Reading a binder for phosphoribosyl-AMP cyclohydrolase, one substitution at a time

Target, phosphoribosyl-AMP cyclohydrolase from Planctomycetota (possibly one domain of it): MGRDNCVWQLPLRPRAADLTNTVADQQTGLVPSLFLKDAAAMPIDLPREPDFAKAGGLVPAIAQDADNGDVLMMAWMNAEAFAETLATNRAVYFSRSRGKLWRKGEESGHVQTVVGIFVDCDADTVLLKVRQAGAACHEGYRSCFFRQITTTDTQVVGERLVDPAEAYRKKP
Starting binder, a 77-residue minibinder: MKFKSDEEAVALAKAMNEDSEEGRKKREEFAKIARYYFENFTDLNDPEFYAFRIFFYRSALDLEPEARKKFEELLNQ

Predicted starting complex, target first:
Amino acid sequence: MGRDNCVWQLPLRPRAADLTNTVADQQTGLVPSLFLKDAAAMPIDLPREPDFAKAGGLVPAIAQDADNGDVLMMAWMNAEAFAETLATNRAVYFSRSRGKLWRKGEESGHVQTVVGIFVDCDADTVLLKVRQAGAACHEGYRSCFFRQITTTDTQVVGERLVDPAEAYRKKP
Amino acid sequence: MKFKSDEEAVALAKAMNEDSEEGRKKREEFAKIARYYFENFTDLNDPEFYAFRIFFYRSALDLEPEARKKFEELLNQ
């Protein structure tokens, strides 16, 4: 039942695959207006959210495992990071401590492939549903939320999937 | 290529936001460019199309409501 919410779905044309040119013989000489019409059946909607101006230029972004629903991490996006995420279907964040874009997993391979993008009701928080390659956490856990605080202690919950010394040698 | 920086995308959006003949011309020019890319590129990993898509969405996020509506109409005509 997933109905697509296509703000980040490109109107990709199967025109390359459709270049049998069955209709291209028409005088338009070309391009099947039919193919354009198929693209127009999913019109290009410009992203107007999140409201970065209301949020002061940065919004929180939550990454959730698309398969099991686990929250993997939270980070921040500015408009540039969000635009690149839309354009690539890969999660891109803004690192406040480094003052620049953080293309998650670019060096380690632990990329987050975005399969859904949501904003909250005030349009100032992003939820990314992602397929997470490997570990979302630099400590090697699938989720950054691997330490549970109780009334008496803090317990590690979850399994370390990778040795950080091996996986993240090239300091991000 | 024309799609190199965040600053250029922001500057284009500002120009497109103007309620003036210059703003209208900018919206028309960029809509033609955008339609060309979306109509003629299919490989998402093509470096030129990759750069265009980042620039396109970055510009769009800074469009004010009226300019956004006019630009959407141009994109989808």

Where does the binder sit? On the target, the site joins a helical face, Phe52 and the stretch from Ala79 to Thr88, to loops around Leu10 and from Pro43 to Pro50. Much of it is greasy (Leu46, Pro47, Phe82, Ala83, Leu86), with charges scattered through it: Asp45, Arg48, Glu49, Glu80 and Glu84. The binder answers mostly with its helices 3 and 4, helped by Asp6 on helix 1 and Phe38 on helix 2.

Every structure here is computed, and so is every verdict on whether a change helps, hurts or does nothing; none of it is measured. Each variant is compared with the best design so far and replaces it only if predicted to bind better.

Would you expect F38V/F56L to loosen this binder's hold on the target?
Result: No, the predicted hold is essentially unchanged, and the starting design stays the best so far. On helix 2, Phe38 packs against the target's Ile44; Val38 touches the target's Phe35 instead. On helix 3, Leu56 keeps Phe56's contact with Leu46. Perhaps one greasy side chain can stand in for another here, though the binder's Leu61 also loses Ala83.

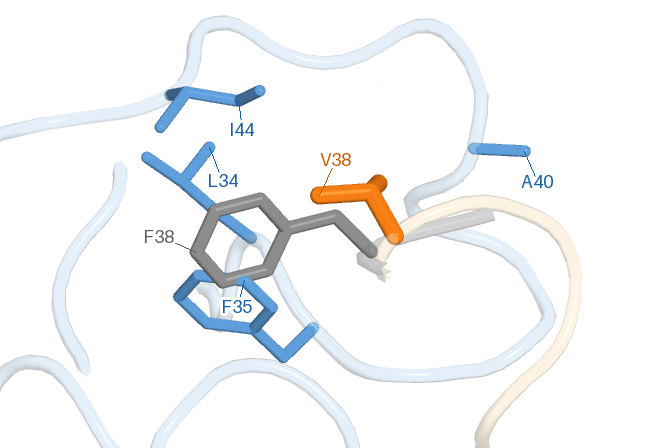
Close-up of F38V, with the old side chain gray, the new one orange and the target's Leu34, Phe35, Ala40 and Ile44 blue. Each close-up shows one of several predicted models, with close polar atoms joined by dashes; the discussion ignores those that don't recur across predictions.

Is this binder improved by N40Q/Y57W?
Result: It appears not; predicted binding stays about the same, and the best design so far is kept. Residue 40, on helix 2, has no steady target contact before or after. Tyr57, on helix 3, packs on the target's Pro47, Ala83, Leu86 and Ala87; Trp57 keeps all four and adds Leu46, while the pose shifts. A likely reading is that one large aromatic ring replaces another without net gain.

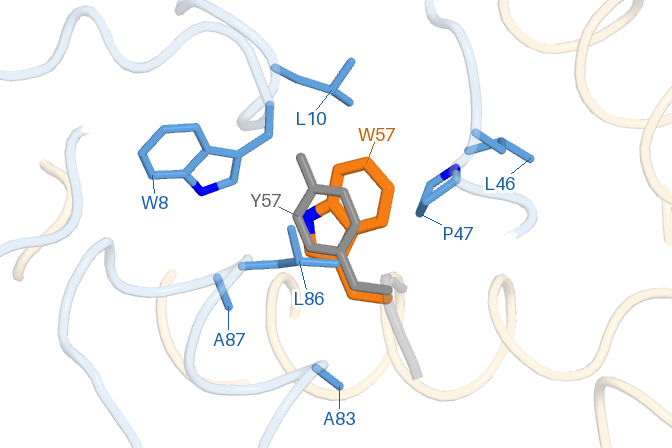
Close-up of Y57W beside the target's Trp8, Leu10, Leu46, Pro47, Ala83, Leu86 and Ala87.

Identify the impact of I54A/E72Y on the binding strength of this binder.
Result: Predicted binding strength increases, and this variant becomes the best design so far. On helix 4, Glu72 packs on Leu46 and hydrogen-bonds to its backbone, but its negative charge lies close to the target's Asp45. Tyr72 makes only light contact with Pro43 through Leu46. On helix 3, Ile54 packs on Glu84, which Ala54 merely grazes. Relief from the clash of like charges may outweigh the lost contacts, but the two substitutions are not separated.

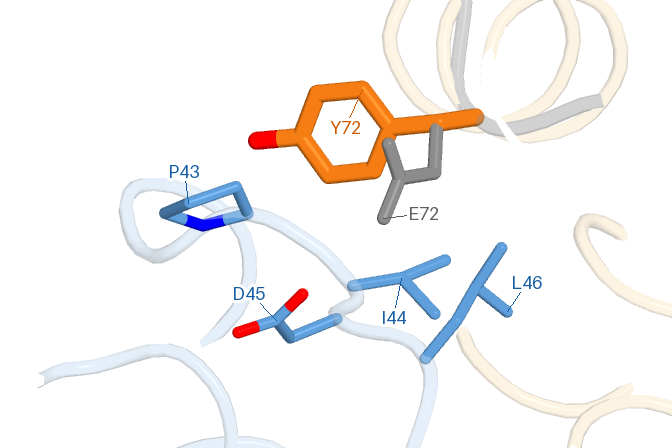
Close-up of E72Y beside the target's Pro43, Ile44, Asp45 and Leu46.

Should A54F/Y57Q go into the affinity-maturation round?
Result: No; it is predicted to undermine binding severely, and the best design so far stands. The model no longer settles on a way to dock the binder, so there are no new contacts to read. What is at stake is Tyr57's packing on Pro47, Ala83, Leu86 and Ala87. Gln57 is polar and has no ring, which probably suits that greasy pocket poorly. Phe54 is also much bulkier than Ala54, so the blame may be shared.

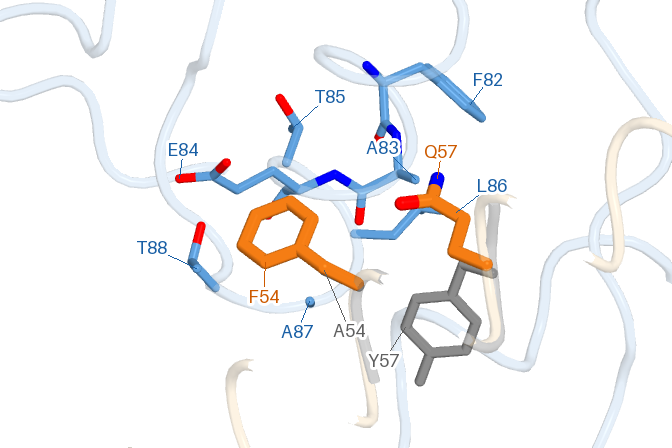
Close-up of A54F and Y57Q beside the target's Phe82, Ala83, Glu84, Thr85, Leu86, Ala87 and Thr88.

With respect to the target, does the F41Y/N76A variant of the binder bind more tightly than the best design so far?
Result: No; predicted binding is far weaker, and nothing is carried forward. Phe41, in a loop, has no steady target contact to lose. Asn76, on helix 4, packs on Pro43 and Ile44 and hydrogen-bonds to the backbone of Ile44. Alanine's side chain cannot make that bond, a plausible cause of the loss, although F41Y is not tested alone and the variant yields no reliable pose.

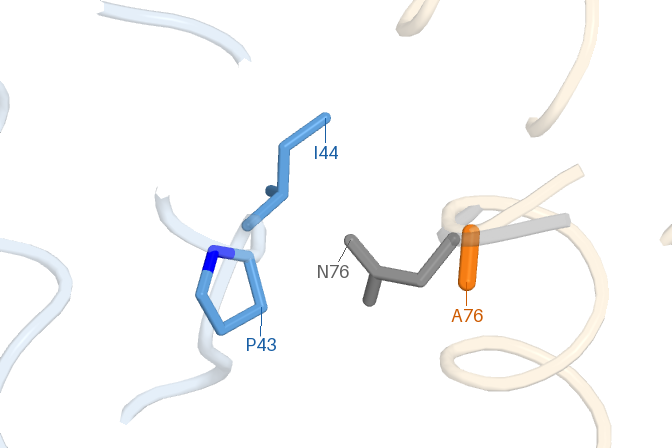
Close-up of N76A beside the target's Pro43 and Ile44.

Does F38W/N40Q undermine what the best design so far already does well against the target?
Result: Yes, it is predicted to undermine it badly, so the earlier design is retained. In that design Phe38 packs on the target's Leu10 and Ile44, while Asn40 touches nothing steadily. Trp38 is larger than Phe38 and may not fit the same space. N40Q came through an earlier pairing without harm, which turns suspicion towards Trp38 without proving it.

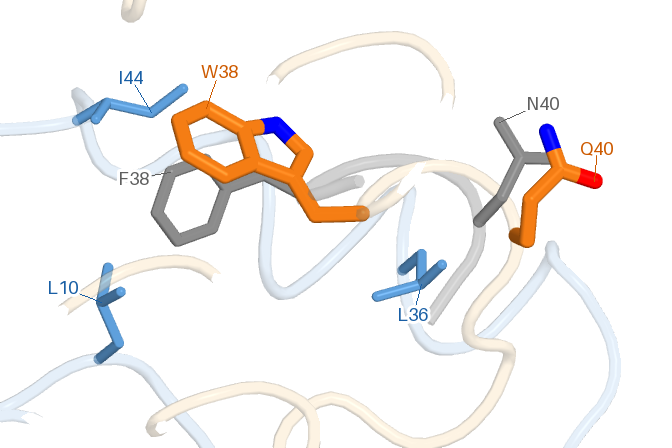
Close-up of F38W and N40Q beside the target's Leu10, Leu36 and Ile44.

Would you expect L44V/Y57M to loosen this binder's hold on the target?
Result: Yes, the hold is predicted to loosen greatly, and the best design so far remains. The binder's Leu44, in a loop, has no steady contact with the target. Tyr57 has its four greasy partners, Pro47, Ala83, Leu86 and Ala87. Met57 is greasy too, but it lacks an aromatic ring, and that may be what matters; L44V cannot be excluded as a contributor.

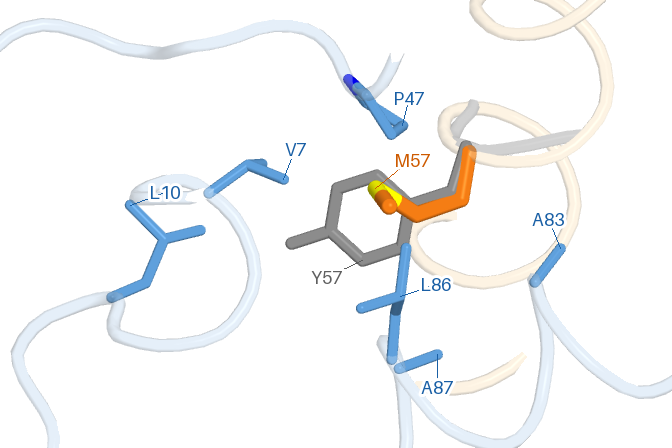
Close-up of Y57M beside the target's Val7, Leu10, Pro47, Ala83, Leu86 and Ala87.

Is this binder improved by A54S/R68I?
Result: It appears not; predicted binding worsens sharply, and both substitutions are dropped. Arg68, on helix 4, hydrogen-bonds to the backbone of Pro47 and packs on the target's Arg48, even though the two arginines carry like charge. Isoleucine cannot form that hydrogen bond, which may explain much of the loss. Ala54 only grazes Ala83, Glu84 and Ala87, yet the part played by Ser54 stays unknown.

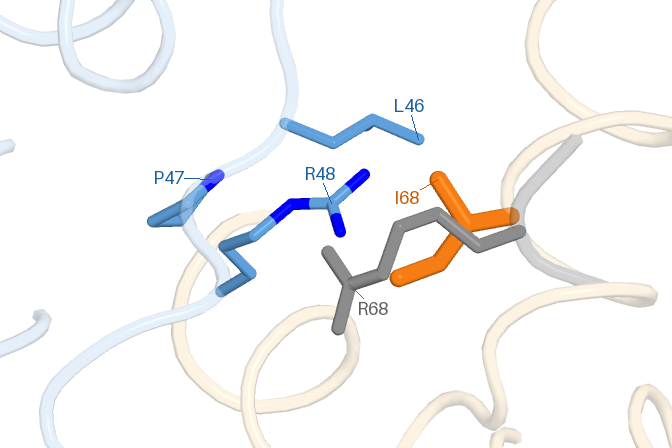
Close-up of R68I beside the target's Leu46, Pro47 and Arg48.

Identify the impact of F38W/F56Y on the binding strength of this binder.
Result: Predicted binding strength falls steeply, and the best design so far is unchanged. Phe38 packs on Leu10 and Ile44, and Phe56 on Ile44 and Leu46. The new tryptophan is bulkier and the new tyrosine brings a polar hydroxyl to a greasy patch; either could disturb the fit. This is a second poor prediction for Trp38, again with a partner substitution, and again without a trustworthy pose.

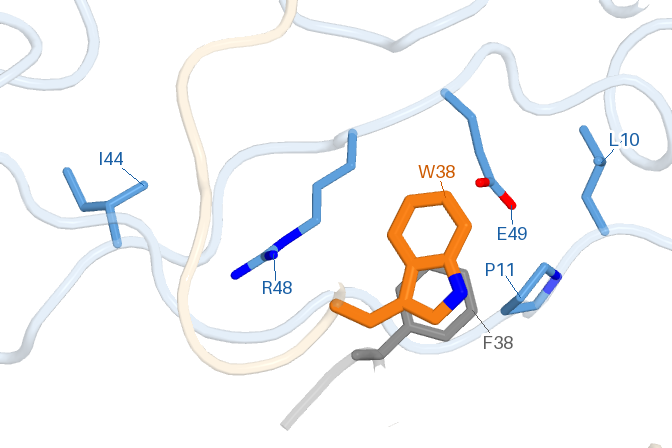
Close-up of F38W beside the target's Leu10, Pro11, Ile44, Arg48 and Glu49.

Should E39K/L61A go into the affinity-maturation round?
Result: No; it is predicted to undermine binding heavily, and the best design so far holds its place. Leu61, on helix 3, packs on Pro47, Arg48 and Phe82. Alanine is much smaller and would probably leave that space partly empty. Glu39, on helix 2, has only a faint touch on the target's Leu36, so E39K looks the less likely culprit, though its reversed charge is not tested separately.

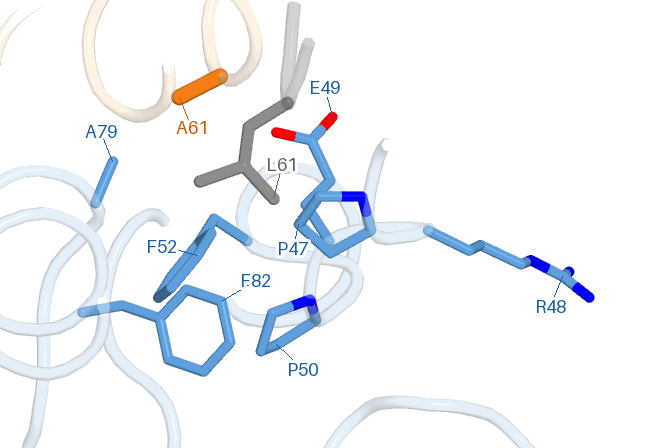
Close-up of L61A beside the target's Pro47, Arg48, Glu49, Pro50, Phe52, Ala79 and Phe82.

With respect to the target, does the R53M/R58H variant of the binder bind more tightly than the best design so far?
Result: No; it is predicted to bind far more weakly, and it is set aside. Both positions lie on helix 3. Arg53 packs on Ala87 and hydrogen-bonds to its backbone; Arg58 packs on Ala79, Glu80 and Ala83. Methionine gives up the charge and the hydrogen bond, and histidine is shorter and less reliably charged beside the acidic Glu80. Either loss could matter, and the pair cannot be untangled.

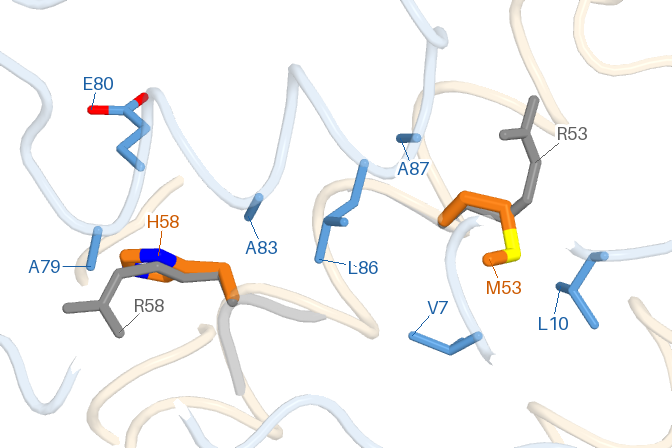
Close-up of R53M and R58H beside the target's Val7, Leu10, Ala79, Glu80, Ala83, Leu86 and Ala87.

Does D6S/A54I undermine what the best design so far already does well against the target?
Result: No, it is predicted to build on it, and this variant becomes the best design so far. On helix 1, Asp6 packs on Glu80 with like charge close by; Ser6 keeps the packing and gains a hydrogen bond with Glu80. Ile54 restores the packing on Glu84 that Ala54 lacks. Elsewhere, Arg58 now forms a salt bridge with Glu80, and Tyr50 a hydrogen bond with Glu84. Removing a negative charge beside Glu80 probably helps, but the credit is shared.

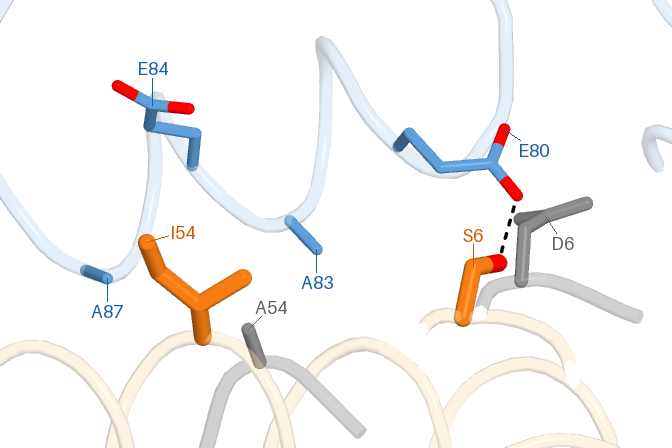
Close-up of D6S and A54I beside the target's Glu80, Ala83, Glu84 and Ala87.

Would you expect E8D/Y50V to loosen this binder's hold on the target?
Result: No, the hold is predicted to tighten, and this variant takes over as the best design so far. Residue 8, on helix 1, has no steady target contact either way. On helix 3, Tyr50 hydrogen-bonds to Glu84 and packs on Thr88, while Val50 only brushes Ala87 and Thr88. Leu61 regains Arg48, but Phe38 loses Pro11 and Arg68 loses Leu46. The contacts do not explain this improvement.

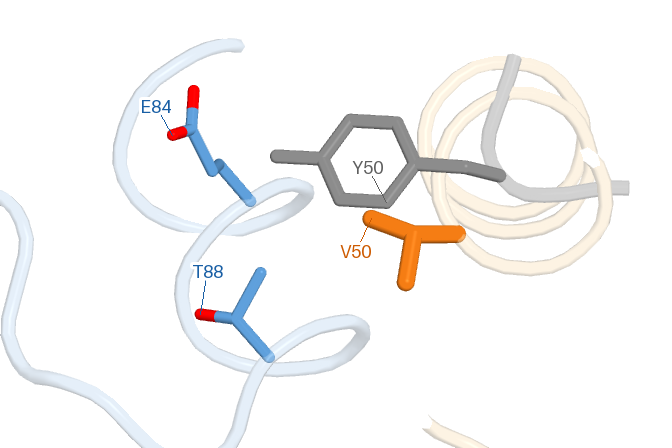
Close-up of Y50V beside the target's Glu84 and Thr88.

Is this binder improved by F49W/L61F?
Result: It appears not; predicted binding becomes far worse, and the best design so far is kept. Phe61 holds on to Pro47 and Phe82 and reaches Glu49, Ala83 and Leu86, but loses Arg48 and Ala79. Trp49, also on helix 3, gains the target's Ala40. Meanwhile the pose shifts: Phe38 and Phe56 both leave Ile44, and Arg58 loses its salt bridge with Glu80. The added bulk may push the binder out of place, from either position or both.

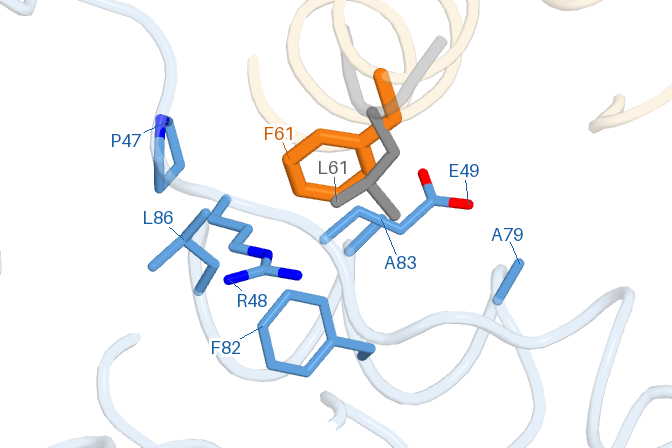
Close-up of L61F beside the target's Pro47, Arg48, Glu49, Phe82, Ala79, Ala83 and Leu86.

Identify the impact of R53M/F71Y on the binding strength of this binder.
Result: Predicted binding strength drops severely, and the variant is not carried forward. Met53 loses Ala87, backbone hydrogen bond included, and packs on the target's Phe35 instead. On helix 4, Phe71 packs on Leu46, whereas Tyr71 finds no steady partner. The whole pose is different. Losing the arginine's hydrogen bond is a reasonable suspect, as it was in the other R53M pairing, but F71Y may contribute.

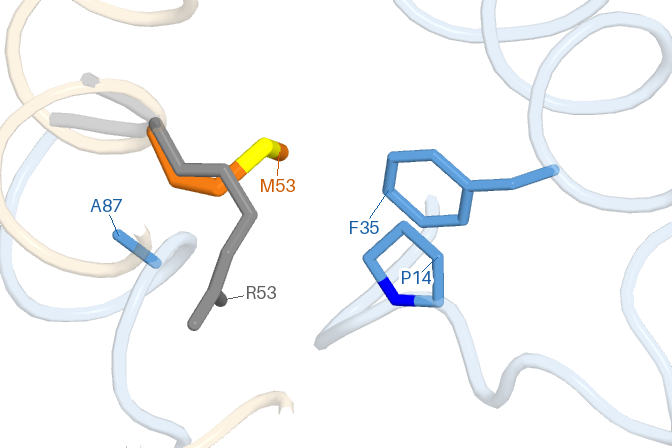
Close-up of R53M beside the target's Pro14, Phe35 and Ala87.

So which design finishes as the overall best? It is the E8D/Y50V variant, predicted to bind far better than the starting design. Relative to that start it carries D6S, E8D, Y50V and E72Y, with position 54 back to isoleucine.
Final binder: MKFKSSEDAVALAKAMNEDSEEGRKKREEFAKIARYYFENFTDLNDPEFVAFRIFFYRSALDLEPEARKKFYELLNQ

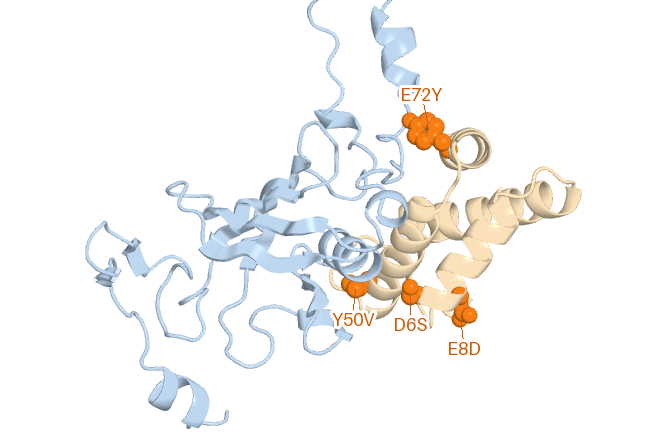
The whole final complex, target pale blue and binder pale orange, with the side chains that differ from the start shown as orange spheres.

What, then, does this target want from a binder? The predictions favor a greasy core facing Leu46, Pro47, Phe82, Ala83 and Leu86. Position 57 seems to want a large aromatic: tyrosine and tryptophan do equally well, while the pairs carrying glutamine or methionine fail. Position 61 favors leucine, since both the smaller alanine and the larger phenylalanine appear in failed pairs. Position 38 favors phenylalanine; valine is tolerated in the starting design, but tryptophan fails in both pairings. Phe56 and Phe71 cover Leu46, and leucine also serves at 56.

Around that core, the predictions favor keeping side chains that hydrogen-bond to the target's backbone: Arg53 to Ala87, Arg68 to Pro47 and Asn76 to Ile44. Arg58 suits acidic Glu80. At position 54, isoleucine packs on Glu84 and sits in the final design; alanine is workable, while serine and phenylalanine are seen only in failed pairs.

What is best avoided? Probably negative charge facing Glu80 or Asp45, since D6S and E72Y both arrive in improved variants, though each has a partner. Nearly every lesson here comes from paired substitutions, so testing them singly, and then at the bench, is the natural next step.